The site on this cyanobacterial DUF4878 domain-containing protein posed a mixed chemical problem. Leucines, valines and aromatic rings lay among charged side chains and exposed backbone, so a binder had to cover greasy surface without burying polar groups unpaired.

Target sequence: MRRWLWVAVFLTSCGYAADSPEQAVREFLRYSPGSPTPSYSQIQSRLCNQMVEGVPLPQRILRLYDTLDDSELTVDYAGVNLTPQIQGNRATVTVTGAVKHTQKGVVTTKKLTGEDQVLTLIRTGGRWQICPH

Starting minibinder, 70 residues: MSKKEEALELFEELFKVLKEFAKKNPPSQVSPYKFIFEPIKIALKSSSDDGKLDKIEKAIKELKIILRSQ

All structures and binding effects here were computed, and none was measured. The binder met the target mainly through its second and third helices. Substitutions always refer to the binder, and each design was made from the best one so far, called the parent.

## Design 1

With E38->K + I42->L + S47->G + I66->M applied, predicted binding fell sharply. In helix 2, E38 had formed a salt bridge with target K110, whereas lysine brought a like charge and found no steady partner. L42 lost the contact with target H101, and G47 gave up a marginal one with target Q103. In helix 3, M66 traded target L57 for L64. The charge reversal was a plausible culprit, but the whole pose shifted and no substitution was isolated.

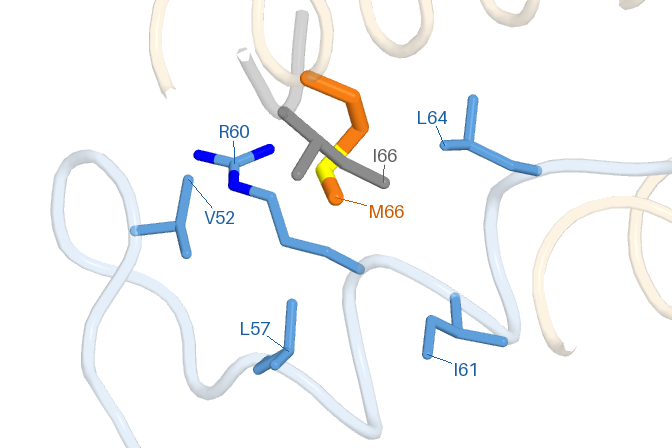
I66->M near target L57, R60 and L64, with the old side chain gray, the new one orange and target residues blue. These views use one predicted model apiece and draw its polar contacts as dashes; only those that persist from model to model count as bonds in the text.

## Design 2

The computed result for I66->V was weaker binding. Valine still touched target L57 and R60, so the contacts alone did not explain the drop. Being one carbon shorter, it probably filled that space less fully.

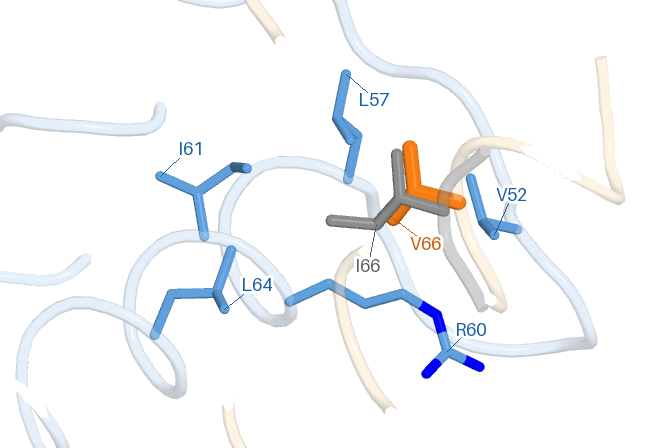
I66->V beside target V52, L57, R60, I61 and L64.

## Design 3

Checked in silico, S31->N looked like a downgrade. Like serine, asparagine hydrogen-bonded from helix 2 to the backbone of target D116 and V118. However, binder S28 lost its packing against target V118, and other contacts rearranged. The larger side chain may have fitted awkwardly so close to the target backbone.

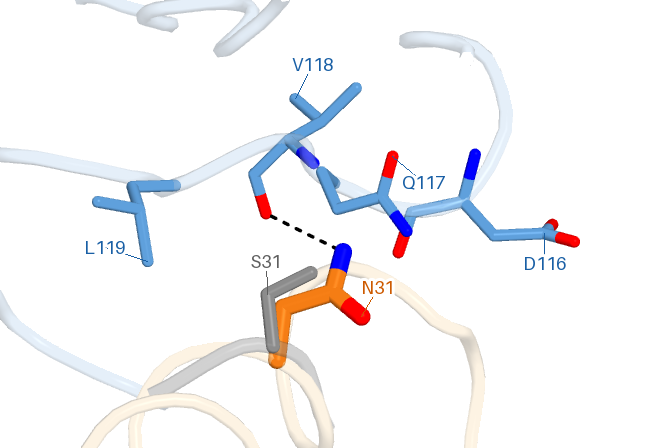
S31->N beside target D116, Q117, V118 and L119.

## Design 4

Against the parent, I42->P ranked far lower for predicted binding. Packing on target H101 gave way to a backbone hydrogen bond with target Q103, and binder F35 lost target L112. Proline lacks the amide hydrogen a helix needs, so it may have distorted helix 2 as well as removing hydrophobic reach.

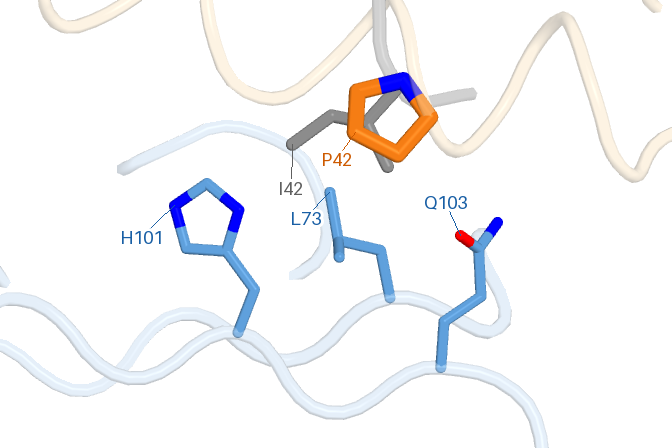
I42->P with target L73, H101 and Q103.

## Design 5

In the model, Y33->H + I66->F made the binder much less sticky. Position 33 moved from target P132 to I61 and L64, while F66 left target R60 and reached V52 and P132. Binder S31 also lost its hydrogen bonds to the target backbone. The bulky new ring may have displaced the helices, though the histidine could equally have contributed.

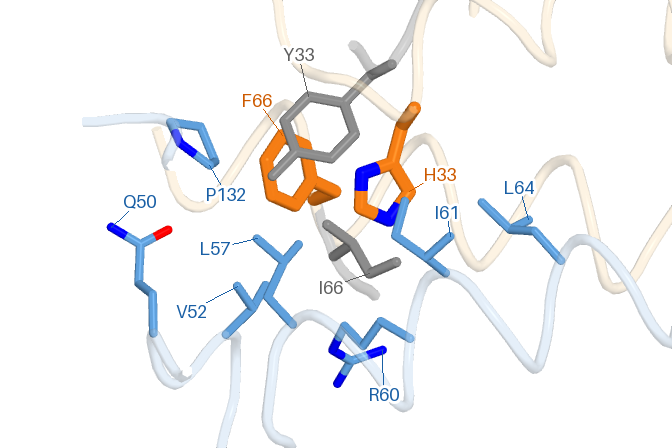
Y33->H + I66->F among target V52, L57, R60, I61, L64 and P132.

## Design 6

With E62->D in place, binding was predicted to be greatly reduced. From helix 3, glutamate had formed salt bridges with target R60 and R63 and lain against R63. Aspartate kept the charge but touched only target L64, and binder I66 lost target L57. The shorter side chain probably left a carboxylate beside hydrophobic surface with no compensating partner.

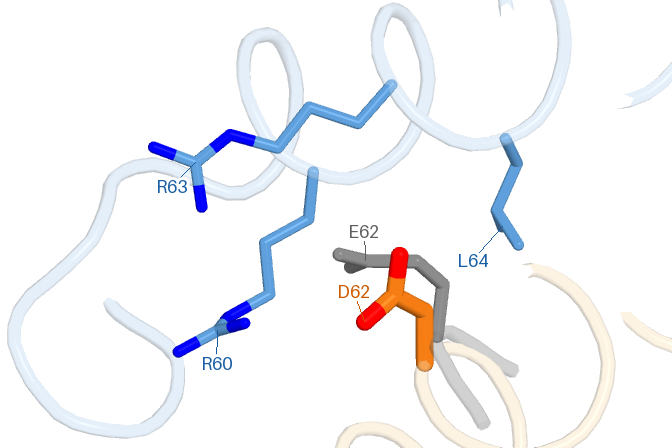
E62->D near target R60, R63 and L64.

## Design 7

Calculations for P27->L + A59->E gave much weaker binding, with no reliable docking arrangement. P27 had only grazed the target around D116, while A59 in helix 3 had sat against target L68. A large charged group seemed a poor match for that leucine, but its effect could not be separated from losing the proline.

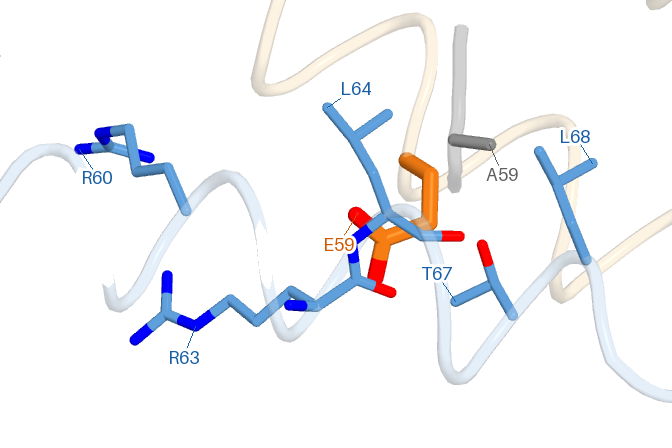
A59->E laid onto the parent's pose, near target L64, T67 and L68.

## Design 8

On computational inspection, K34->L + S46->D came out as a step down. Leucine could not keep K34's salt bridge with target D116. D46 retained packing on target Q103 and a backbone hydrogen bond to target K104, but lost serine's hydrogen bond to Q103. Either polar loss on helix 2 could have accounted for the result.

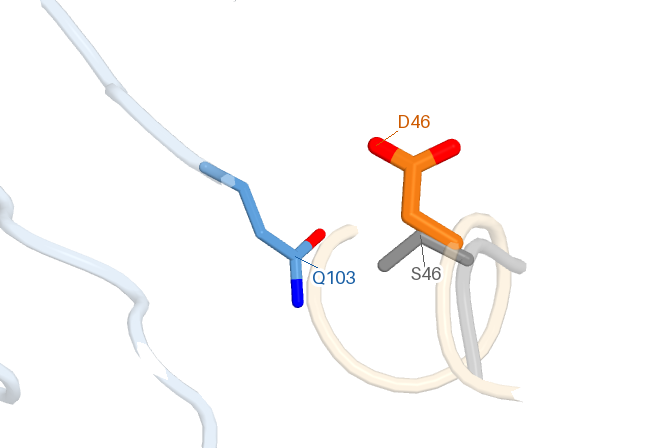
S46->D beside target Q103.

## Design 9

Compared with the parent, P27->D + Q29->L + E62->D + L63->K placed far lower for predicted binding, and the model found no dependable pose. The set included the aspartate that had fared badly alone. It also replaced Q29, which had rested on target P132 and H133, and put charges at positions 27 and 63, where contact had been slight. Their separate costs remained unknown.

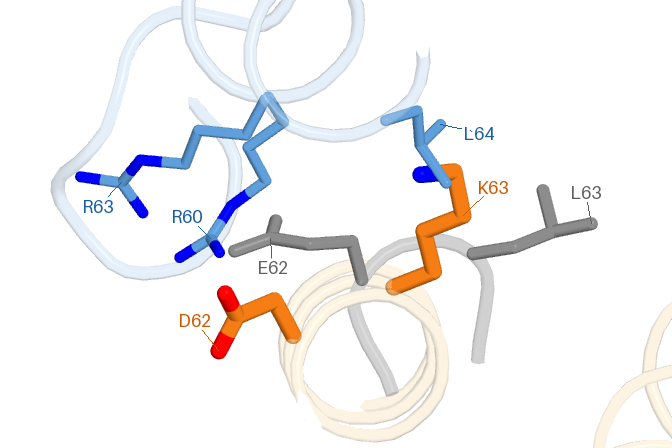
E62->D + L63->K overlaid on the parent's pose, with target R60, R63 and L64.

## Design 10

As modelled, S28->K + I36->E + I42->T + K55->G left the binder far less sticky, without a convincing complex. S28 had touched target V118, I36 target L64 and I42 target H101, while K55 had paired with target D70. A carboxylate facing leucine was an obvious suspect, although each substitution disturbed a contact.

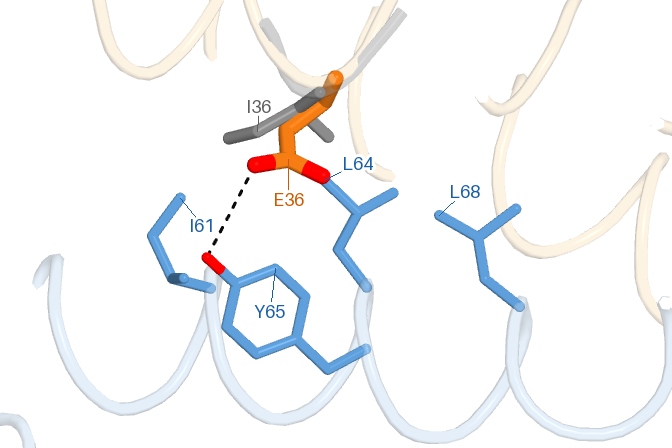
I36->E near target I61, L64, Y65 and L68.

## Design 11

After K34->Y + F35->V + E38->S + E62->R, expected binding dropped steeply and the placement became uncertain. F35 had nestled among target L29, Y77, V95, L112 and Q117, a pocket valine was probably too small to fill. The other substitutions removed the charges paired with target D116, K110, R60 and R63, so blame could not be assigned.

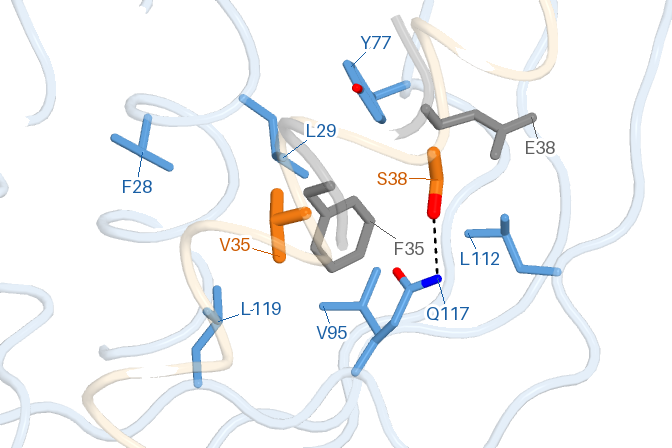
F35->V + E38->S with target F28, L29, Y77, V95, L112 and L119.

## Design 12

The prediction for I66->S was much weaker binding. Serine lost target L57 and only brushed V52 and R60, while binder P32 and Y33 came away from target F28 and P132. Isoleucine, valine and serine thus ranked in descending order, suggesting that this position needed enough nonpolar bulk.

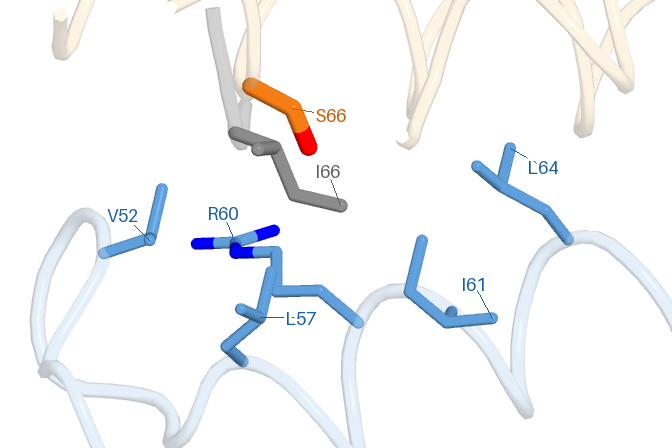
I66->S near target V52, L57 and R60.

## Design 13

Evaluated in silico, Y33->F + E62->I looked like an upgrade, and it became the parent. F33 stayed on target P132 without the hydroxyl. I62 gave up the salt bridges and packed against target R63 and L64, while binder I36 gained target I61. Alongside the aspartate result, this suggested that nonpolar coverage at 62 could serve instead of charge pairing, though neither substitution was tested alone.

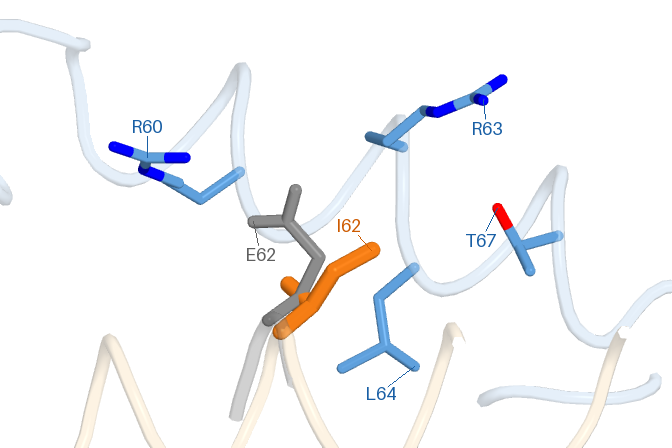
E62->I with target R60, R63, L64 and T67.

## Design 14

Against the new parent, S31->A ranked about level for predicted binding and was not carried forward. Alanine lost the hydrogen bonds to target D116 and V118 and made only glancing contact. Those bonds apparently contributed little net benefit, perhaps because burying a hydroxyl has its own cost. Given the earlier asparagine result, small size seemed to matter more.

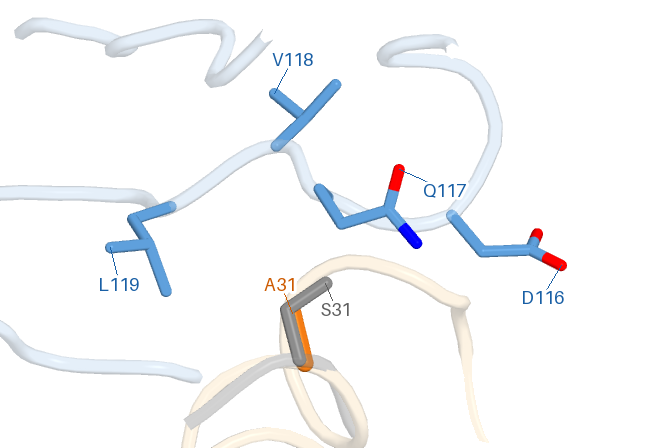
S31->A beside target D116, Q117, V118 and L119.

## Design 15

In the model, P39->N + I42->L + S48->E + K58->E made the binder stickier, and all were carried forward. N39 kept the contact with target P33 and may have relieved proline strain in helix 2. L42 held target H101, adding packing on target L73 and a backbone hydrogen bond to target Q103. In helix 3, E58 stayed on target T67 and formed a salt bridge with R63, which had lost binder E62 as its partner. E48, in a loop, made no lasting contact.

No single substitution could take the credit. L42 had made no steady contact in design 1, so its fit apparently depended on its surroundings.

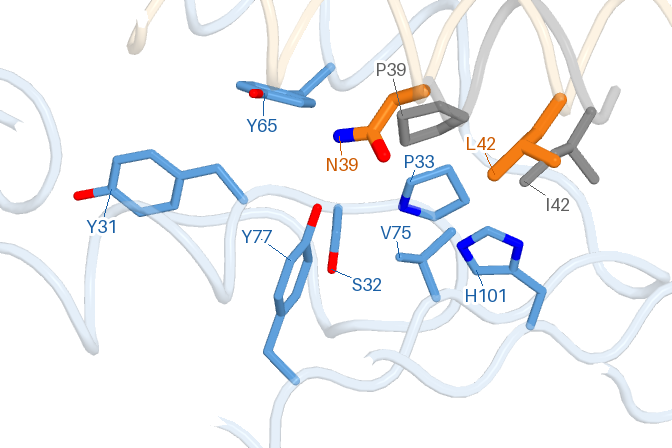
P39->N + I42->L near target S32, P33, V75 and H101.

## Design 16

With E38->R + N39->D + A59->S + I66->H applied, predicted binding was far poorer, and no trustworthy pose emerged. Arginine reversed the charge facing target K110, and aspartate added one beside target P33. Positions 59 and 66 became more polar where they had touched target leucines. Any of these mismatches could have contributed.

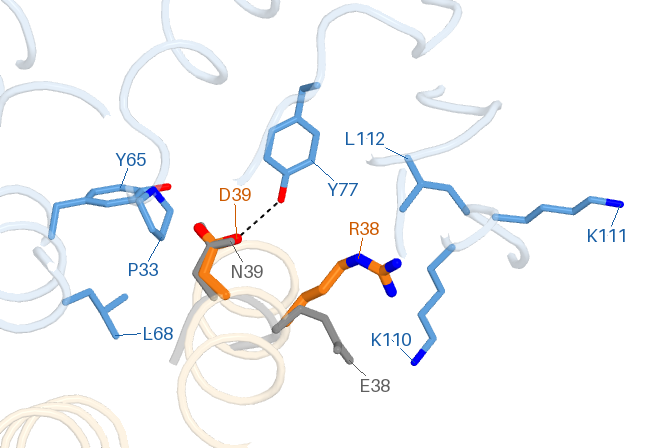
E38->R + N39->D with target P33, Y77, K110 and L112.

## Design 17

For S28->L + N39->V + E58->Q + I65->V, computed binding was much weaker and the docking unresolved. The substitutions removed the hydroxyl bonded to target T120 and the charge paired with target R63, and shortened the side chain on target E53. Valine, a modest helix former, also replaced the asparagine against target P33. The individual effects could not be untangled.

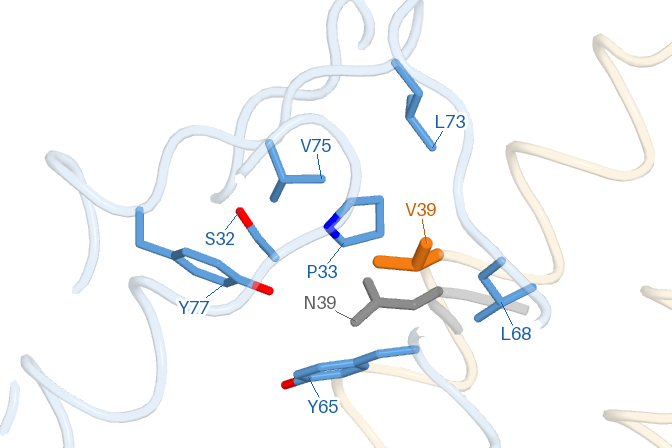
N39->V near target S32, P33, L73 and V75.

## Design 18

Checked by computation, A59->G looked like an improvement and was kept. Alanine had packed against target L64 and L68, whereas glycine only skimmed L64 and T67. Meanwhile, binder I40 gained target L64, A43 reached target L68, and S46 hydrogen-bonded to target D70. Removing the methyl probably let helix 2 settle closer, outweighing glycine's usual cost in a helix.

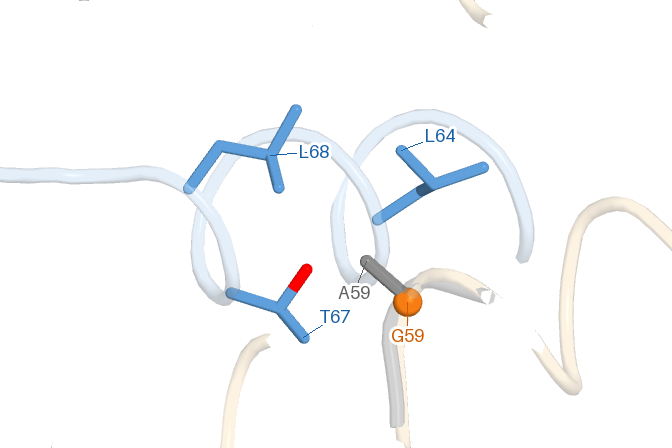
A59->G beside target L64, T67 and L68.

## What the target wanted

Design 18 was the best overall, with a confidently modelled interface and far better predicted binding than the start. It carried Y33->F + P39->N + I42->L + S48->E + K58->E + A59->G + E62->I.

Final sequence: MSKKEEALELFEELFKVLKEFAKKNPPSQVSPFKFIFENIKLALKSSEDDGKLDKIEEGIKILKIILRSQ

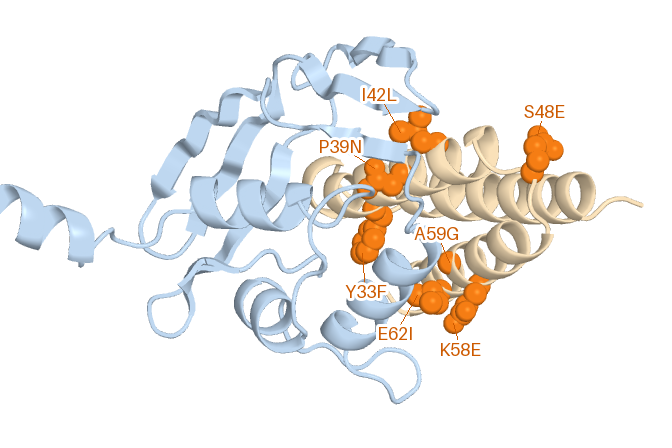
The final complex, with the target pale blue, the binder pale orange and side chains that differ from the start as orange spheres.

The predictions favored a hydrophobic face across both helices. On helix 2, binder F35 sat among target L29, Y77 and V95, supported by P32, F33, I36, I40 and L42, with N39 against target P33. On helix 3, I62 and I66 covered target L57, L64 and the neighboring arginines. Single substitutions gave the clearest guidance: isoleucine over valine or serine at 66, a small residue at 31, and glycine over alanine at 59.

Around that face, the favored designs kept complementary charges, pairing binder K34 with target D116, E38 with K110, K52 with D70 and E58 with R63. The predictions argued against proline at 42, aspartate at 62 and asparagine at 31. Less certainly, because the substitutions came in groups, they also disfavored a positive charge at 38, a smaller residue at 35, and charged groups at 36 or 59 facing the target's leucines.